Client: My target is a family 2 N-acetylmuramoyl-L-alanine amidase from Paenibacillaceae, possibly one domain of it: MKLVDLRGKLPIHKTKRYKTRRLTDIRSIAIHHSLTLTGSPEAFATYHVSTNGWPGIAYAFVVQRDGTVYKCWDPEIVTYHVGNSNKHSLGICLVGDFRSQQPTPEQYQATIELVRQLRSVIPTAQQIKGHSEYPGYSWKACPVINMNKFRDDLDQISERDEGMNASEKAAFEALERKVTSLENSKNILKKGLQEQGSTIKKQSARIAELERMHYMEVPSWAKTAVNEALAAGLIDTPSGSSYDFYRLIAVLYRAGMIKKGDV

The starting nanobody is: EVQLVESGGGVVQPGRSLRLSCAASGSDLEEFQMHWVRQAPGKGLEWIGWIRNDGLTSYNPSLKSLVTISRDDSTNTLYLQMNSLRAEDTAIYYCARADPLHFRVHLDYWGKGTLVTVSS

This is the structural model for those sequences.
Amino acid sequence: MKLVDLRGKLPIHKTKRYKTRRLTDIRSIAIHHSLTLTGSPEAFATYHVSTNGWPGIAYAFVVQRDGTVYKCWDPEIVTYHVGNSNKHSLGICLVGDFRSQQPTPEQYQATIELVRQLRSVIPTAQQIKGHSEYPGYSWKACPVINMNKFRDDLDQISERDEGMNASEKAAFEALERKVTSLENSKNILKKGLQEQGSTIKKQSARIAELERMHYMEVPSWAKTAVNEALAAGLIDTPSGSSYDFYRLIAVLYRAGMIKKGDV
Amino acid sequence: EVQLVESGGGVVQPGRSLRLSCAASGSDLEEFQMHWVRQAPGKGLEWIGWIRNDGLTSYNPSLKSLVTISRDDSTNTLYLQMNSLRAEDTAIYYCARADPLHFRVHLDYWGKGTLVTVSS
């Protein structure tokens, strides 16, 4: 992978500084996306400092779409990327919005290589998690990557890449493309299901509105008419009827048509 | 476990001042943007203002001259100073924590609120 060291070269806050930790305090590595189609460590640092008031960029590493890895902080620096888990987690951000695109092959492979190197120098960093896999973040669309596949790929031995003939390599690459296509199809179906859920909520609200129109208490403007109709034995259930029912009873009452004679 | 606990509410006469506190536990407030929000009886939520990690504040324009938000990161406490209180300031006052990492602000933890009643 190509590594570019930006430590000390990015925008920082005038007075605020991140805290430090021991390397052995790091128990996990967090994977993020930037939630932007493009980006750079400089743009992220500017936003985090100027808009959020933070000491600097919130990620120790940024992986650009071309696979270039930018080092923004030493691992001992505690940055603000996963809330209450910040102290024990090292942050890596892939540039992209993975709700609508995928990591590039270069970006994905560079991230794998980076995580392997970090685990070798930080043995306590055993857990590799997406942002949404941290406590309190299950609602967050970050990084929108198949993290189970990422962790499987992370542990995959290099013997396959070295020992496969051209036919086996081609078949493996075709399978990888098919898996990616299926993941994309699954995500499209998930979005469609969410839209159907929204439609069902709207339909349920409409049904509730229609039901309220049919199950009213006796309105004040119809009380006299309904009481007279009840007393005359013409009705037996004065409440819980529709607007049109009460309107009709009121009209009949005004017309002098409610009479005690059939009791 | 993140907890935000508001205090300092109660019954107060019109024209008086009141300072509300929000004590945090399970979270270092210095890492977060914090908000004050209120809900008057029978009304929706009304945003009062926020304070950034570095102390910069922004307020609802209709309340800007009446309120001041401050923070004391050494005691992990957020404050709301309210002046010249009126009957319409009667509400439940909440503090809330924001996650500003991405461009959308989400209030992820809320206190249970403290009731302020402005009555003579």
């Amino acid at each position: 992978m190509k590594l570019v060291d930006l430590r000390g070269k990015l925008p920082i806050h005038k007075t605020k500084r991140y805290k430090t930790r021991r390397l052995t305090d790091i128990r996990s590595i967090a994977i993020h996306h930037s939630l932007t189609l493009t980006g750079s460590p400089e743009a992220f640092a500017t936003y985090h400092v100027s808009t959020n008031g933070w000491p600097g960029i919130a990620y120790a590493f940024v992986v650009q779409r071309d696979g270039t890895v930018y080092k923004c902080w030493d691992p001992e620096i505690v940055t603000y990327h996963v809330g209450n888990s910040n102290k024990h987690s090292l942050g890596i951000c892939l540039v992209g919005d993975f709700r609508s695109q995928q990591p590039t092959p270069e970006q994905y492979q560079a991230t794998i290589e980076l995580v392997r190197q970090l685990r070798s120098v930080i043995p306590t960093a055993q857990q590799i998690k997406g942002h949404s896999e941290y406590p309190g973040y299950s609602w967050k669309a970050c990084p929108v990557i198949n993290m189970n596949k990422f962790r499987d790929d992370l542990d995959q031995i290099s013997e396959r890449d070295e020992g496969m003939n051209a036919s086996e390599k081609a078949a493996f690459e075709a399978l990888e493309r098919k898996v990616t296509s299926l993941e994309n199809s699954k995500n499209i179906l998930k979005k469609g299901l969410q839209e159907q859920g929204s439609t069902i909520k709207k339909q349920s609200a409409r049904i509730a509105e229609l039901e309220r129109m049919h199950y009213m208490e006796v309105p004040s403007w119809a009380k006299t008419a309904v009481n007279e109709a009840l007393a005359a034995g013409l009705i037996d259930t004065p409440s819980g009827s529709s607007y049109d029912f009460y309107r009709l009873i009121a009209v009949l009452y005004r017309a002098g048509m409610i009479k005690k004679g059939d009791v | 476990e993140v907890q935000l606990v508001e205090s300092g509410g109660g019954v107060v006469q019109p024209g008086r001042s009141l300072r509300l506190s929000c004590a945090a536990s399970g979270s270092d407030l210095e890492e977060f943007q914090m908000h004050w929000v209120r809900q008057a009886p029978g009304k929706g939520l009304e945003w009062i203002g926020w304070i950034r990690n570095d102390g910069l504040t922004s307020y609802n324009p209709s309340l800007k001259s009446l309120v001041t938000i401050s923070r004391d990161d050494s005691t992990n406490t957020l404050y709301l100073q309210m002046n010249s209180l009126r009957a319409e300031d009667t509400a439940i006052y909440y503090c809330a924590r924001a996650d500003p990492l991405h461009f959308r602000v989400h209030l992820d933890y809320w206190g249970k609120g403290t009731l302020v009643t402005v009555s003579s």

How does it sit?

Consultant: Its CDR3 lays L101, H102 and F103 against the target around H33, Y47 and W54. CDR2 meets the target's S50 to W54 stretch, while CDR1 reaches target K19, Y80 and G83. Numbering is sequential along each chain, not an antibody scheme. All structures and binding effects here are computed predictions, not measurements.

Client: What does D54A/P100L do in the first round?

Consultant: It ranks far lower than the start, which remains the running best. Binder D54 hydrogen-bonds to target H13, and binder P100 rests against target N52 and W54. The variant cannot be placed reliably, so either the lost carboxylate or the lost proline rigidity could be responsible.

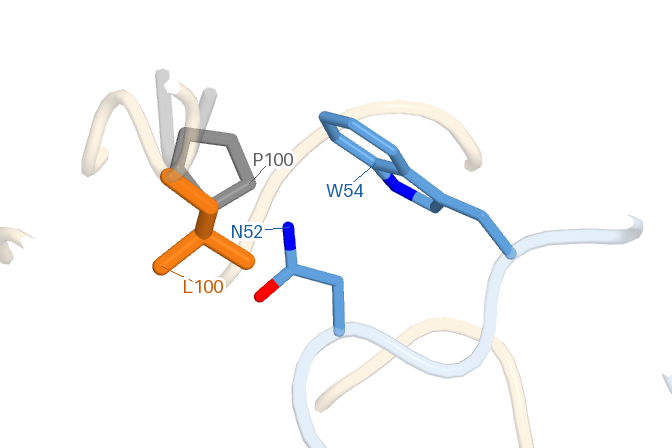
P100L beside target N52 and W54, with the old side chain gray, the new one orange and target residues blue. In every panel, a dashed line is a polar contact in that particular model; only those that persist from model to model count as bonds in the text.

Client: And H102F, in CDR3?

Consultant: Predicted binding is sharply reduced. The histidine hydrogen-bonds to the target's H33 backbone and K140 while nestling against its S34, L35 and C142. Phenylalanine yields no dependable pose, suggesting that this site needs the ring's polar nitrogens.

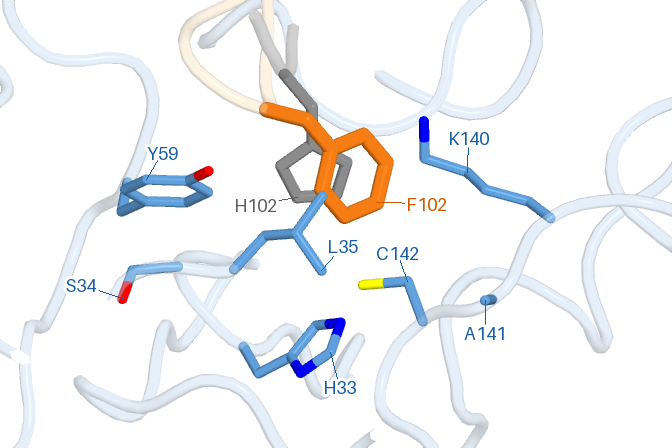
H102F among target H33, S34, L35, K140 and C142.

Client: What about F32T, in CDR1?

Consultant: It comes out far behind in the prediction. Phenylalanine covers target G83, whereas threonine makes no lasting contact. Binder E30 also loses its salt bridge to target K19, and binder D54 its packing against target H13 and G53. The ring may brace the surrounding loops.

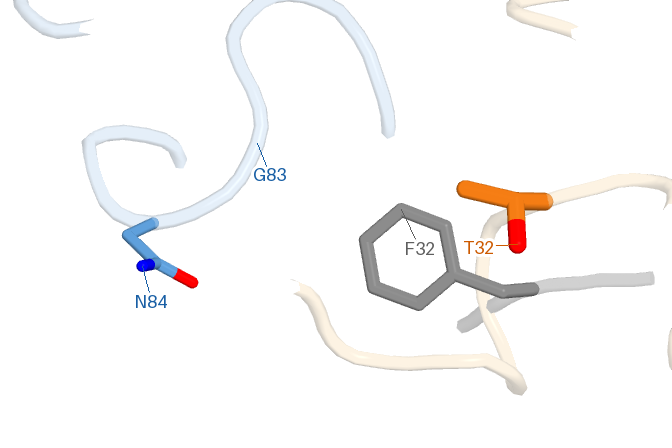
F32T near target G83 and N84.

Client: How does S27H/P100Q fare?

Consultant: It ranks higher and becomes the running best. Either residue at binder 27 only grazes target N84, and glutamine keeps proline's contacts with target N52 and W54. Binder D99 gains packing against target W139, while binder G26 and D54 each give up a contact. These exchanges don't clearly explain the gain, and neither mutation can take sole credit.

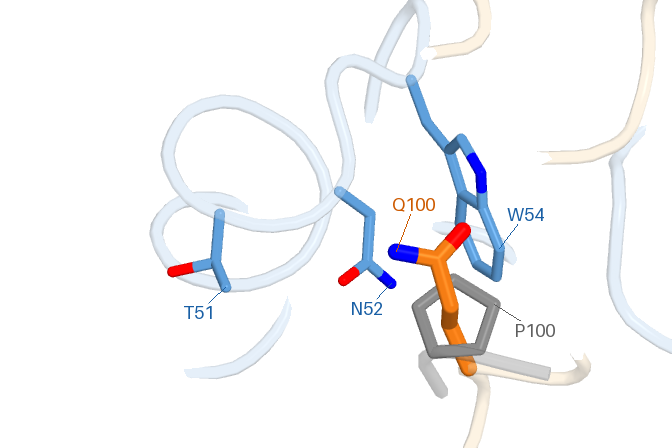
P100Q by target T51, N52 and W54, with the old binder laid onto the new pose.

Client: From there, F32M/R52I?

Consultant: The pair ranks much lower, with no trustworthy pose. It removes both the ring over target G83 and the CDR2 arginine that hydrogen-bonds to the backbone of target S50 and T51. Isoleucine's side chain cannot make those bonds, but the two effects aren't separated.

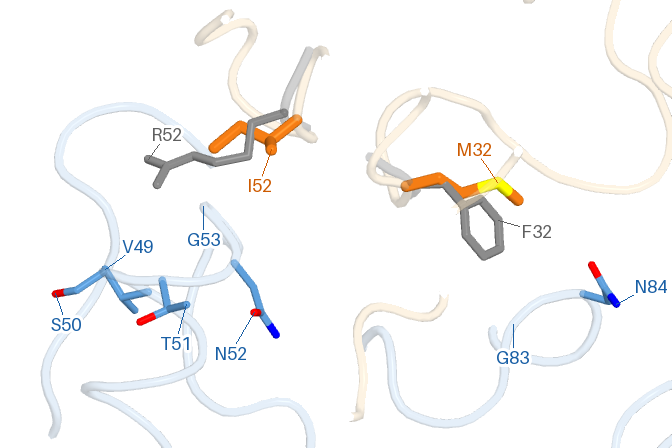
R52I and F32M near target S50, T51, N52 and G83, with the variant laid onto the earlier pose.

Client: What happens with H27F/E30D/A98E?

Consultant: Predicted binding is greatly reduced, and the pose shifts. The shorter aspartate at binder 30 loses the salt bridge to target K19, which binder E31 takes over while releasing target N86. Binder D99 loses its hold on target W139 and K140. The new F27 and E98 hardly engage the target, though they could act indirectly.

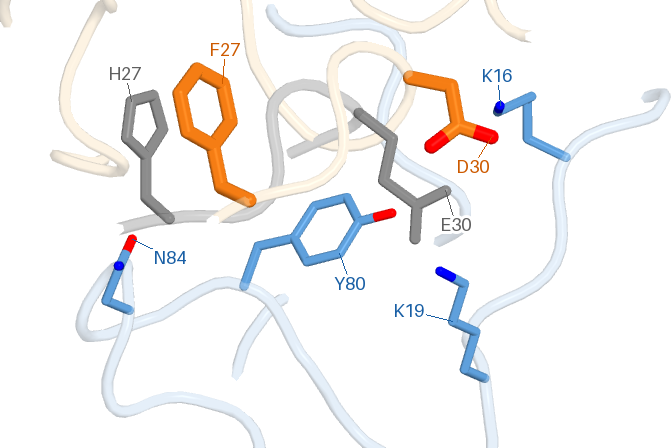
E30D and H27F with target K16, K19, Y80 and N84.

Client: And N53V/Q100Y?

Consultant: That ranks lower. Both positions touch target W54: valine keeps the packing but gives up asparagine's hydrogen bond, while tyrosine leaves the tryptophan and holds only target N52. Loosening both contacts together may be the cost.

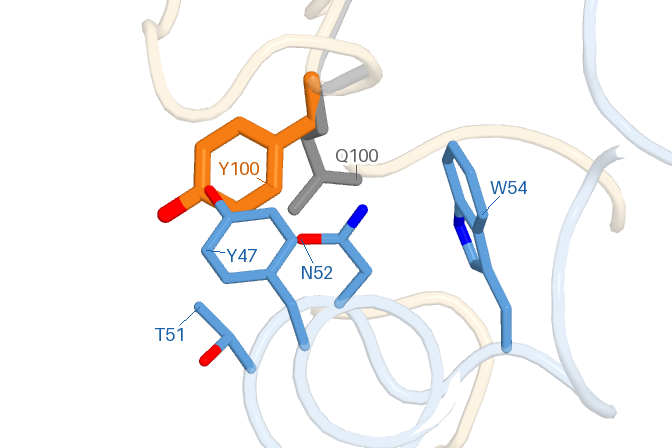
Q100Y near target Y47, T51, N52 and W54.

Client: What about E31Q/H106Y?

Consultant: Predicted binding is essentially unchanged, so neither is kept. Glutamine preserves glutamate's contacts with target Y80 and N86 and adds a backbone hydrogen bond to target W54, so the charge seems dispensable. In CDR3, tyrosine lies against target W139 as histidine does.

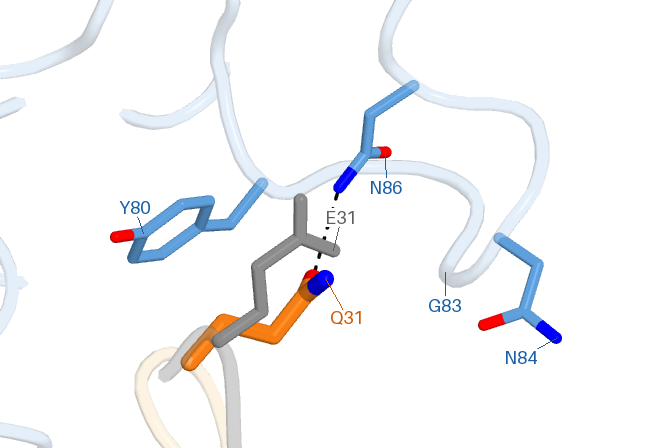
E31Q beside target Y80, G83, N84 and N86.

Client: How about H27F/Q100P/L101D?

Consultant: This round falls far behind in the prediction. Leucine sits among target H32, W54, Y59 and H81, a ring-lined pocket that probably disfavors a carboxylate. Aspartate instead pairs with target K140, the pose moves, and binder H102 loses target H33, L35 and C142. Proline also lets go of target N52, while phenylalanine just brushes target N84. L101D is the likeliest cause, though it isn't isolated.

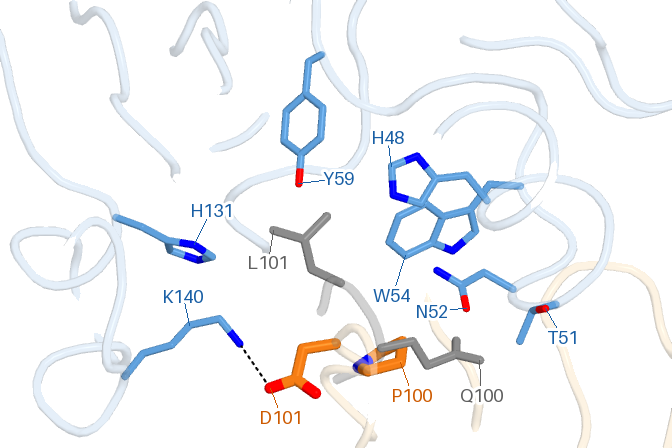
L101D and Q100P with target N52, W54, Y59 and K140.

Client: And S58K, in CDR2?

Consultant: Predicted binding is improved, making this the running best. Neither serine nor the longer, positively charged lysine holds any contact with the target, so the contacts don't explain why.

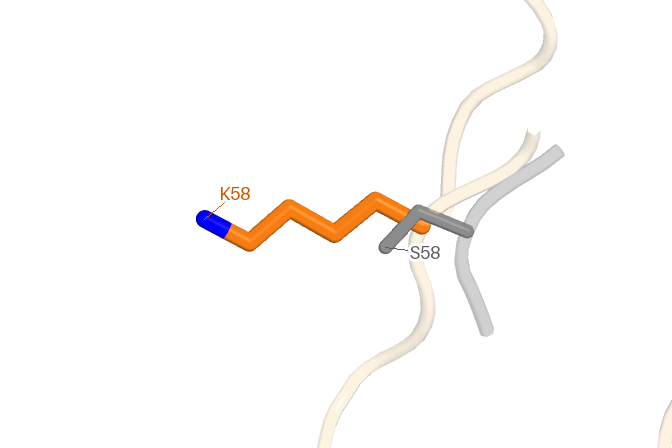
S58K, with no target residue close enough to draw.

Client: What does H106Y do alone?

Consultant: It ranks about level and isn't carried forward. Both rings lean on target W139, which seems to accept either. Binder Q100 gains a hydrogen bond to target N52 without evident benefit.

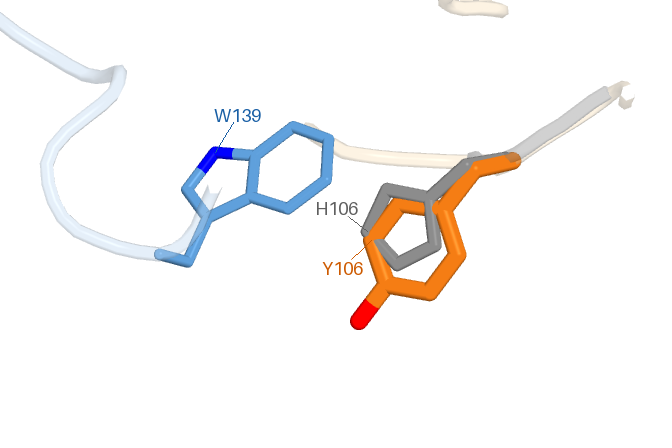
H106Y against target W139.

Client: And H27S/N53V/H106Y?

Consultant: The trio comes out ahead in the prediction and becomes the running best. Serine hydrogen-bonds to target N84, which histidine only skims. Valine trades a hydrogen bond to target W54 for nonpolar packing, and tyrosine stays on target W139. Binder Q100 and L101 add contacts with target N52, H32 and H48. Valine is thus acceptable alongside binder Q100, hinting that Q100Y drives the earlier drop, but no single mutation earns the credit here.

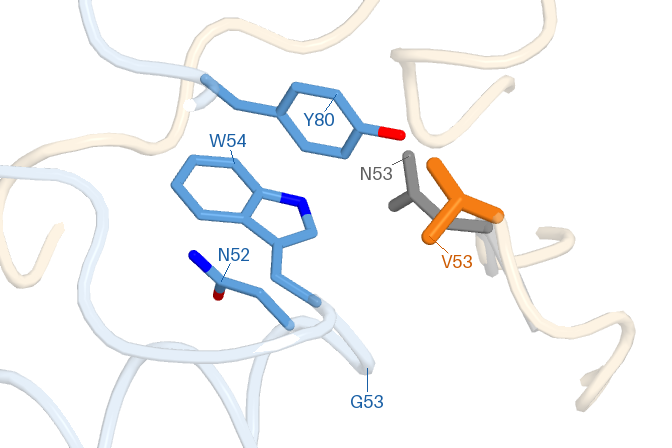
N53V near target N52, G53, W54 and Y80.

Client: What comes of R97N/Y106F?

Consultant: It ranks lower. The CDR3 arginine hydrogen-bonds to target N84, apparently beyond asparagine's reach. Phenylalanine still meets target W139, but binder D108 no longer does. Either mutation could contribute.

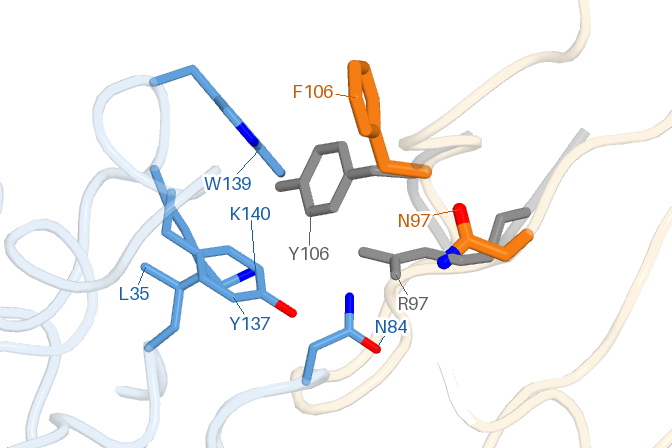
Y106F and R97N with target L35, N84, Y137, W139 and K140.

Client: And E31W/D99H?

Consultant: Predicted binding is heavily reduced. Tryptophan stays against target Y80 but drops the hydrogen bond to target N86. Histidine touches target Y137, W139 and K140, yet replaces aspartate's salt bridge to that lysine with a hydrogen bond. Binder R97 also loses target N84. The extra packing seemingly cannot repay the polar losses.

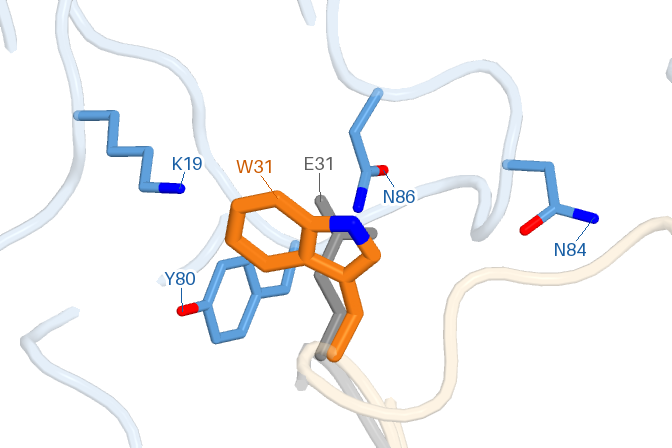
E31W beside target K19, Y80, N84 and N86.

Client: How does F32Y/V53F do?

Consultant: It ranks far lower. Tyrosine still covers target G83 and adds a hydrogen bond to the target's N84 backbone. Phenylalanine spreads beyond valine's contact with target W54 to target K16, G53, P55 and Y80. The added contacts don't account for the drop, though crowding is possible.

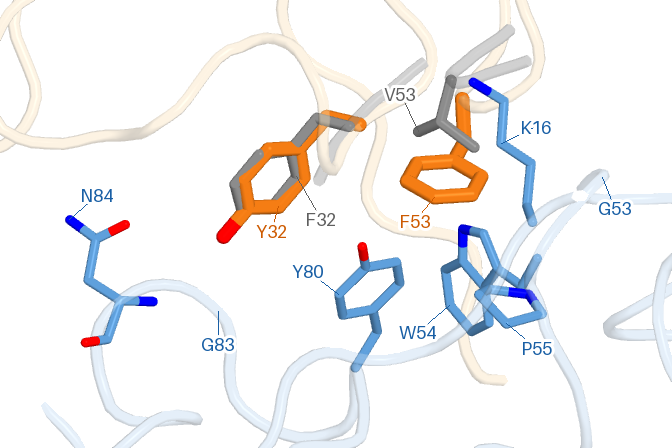
V53F and F32Y near target K16, W54, Y80, G83 and N84, with the old binder laid onto the new pose.

Client: Which design is best overall?

Consultant: The one carrying N53V/S58K/P100Q/H106Y, with position 27 back to serine. It ranks far higher than the start and has a confidently predicted interface: EVQLVESGGGVVQPGRSLRLSCAASGSDLEEFQMHWVRQAPGKGLEWIGWIRVDGLTKYNPSLKSLVTISRDDSTNTLYLQMNSLRAEDTAIYYCARADQLHFRVYLDYWGKGTLVTVSS

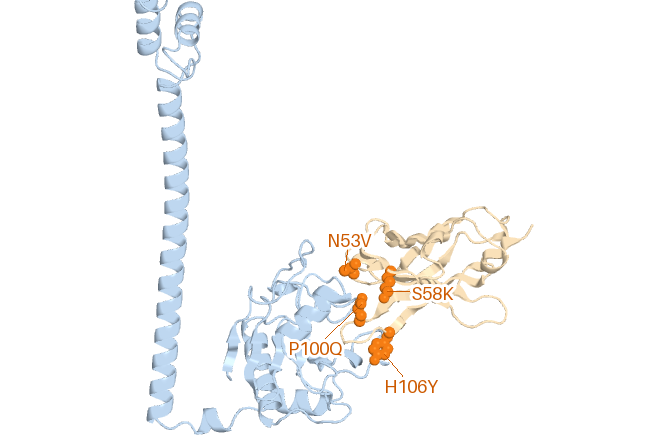
The final complex, target pale blue and binder pale orange, with side chains that differ from the start as orange spheres.

Client: What does this target want from a binder?

Consultant: The predictions favor histidine at binder 102, bonding to the target backbone, and phenylalanine at binder 32, over target G83. Single mutations support both. Combined mutations suggest a hydrophobic L101 in the binder for the aromatic pocket, acidic E30 and D99 facing target lysines, and R52 and R97 as long hydrogen-bond donors.

They also favor a compact side chain at binder 53 alongside glutamine at 100, a hydrogen-bonding one at 31, histidine or tyrosine at 106 and, for unclear reasons, lysine at 58. They argue against putting charge at binder 101, shortening the side chains that reach polar partners, or adding bulky rings at 31, 53 and 100, although each of those warnings rests on mutations made together with others.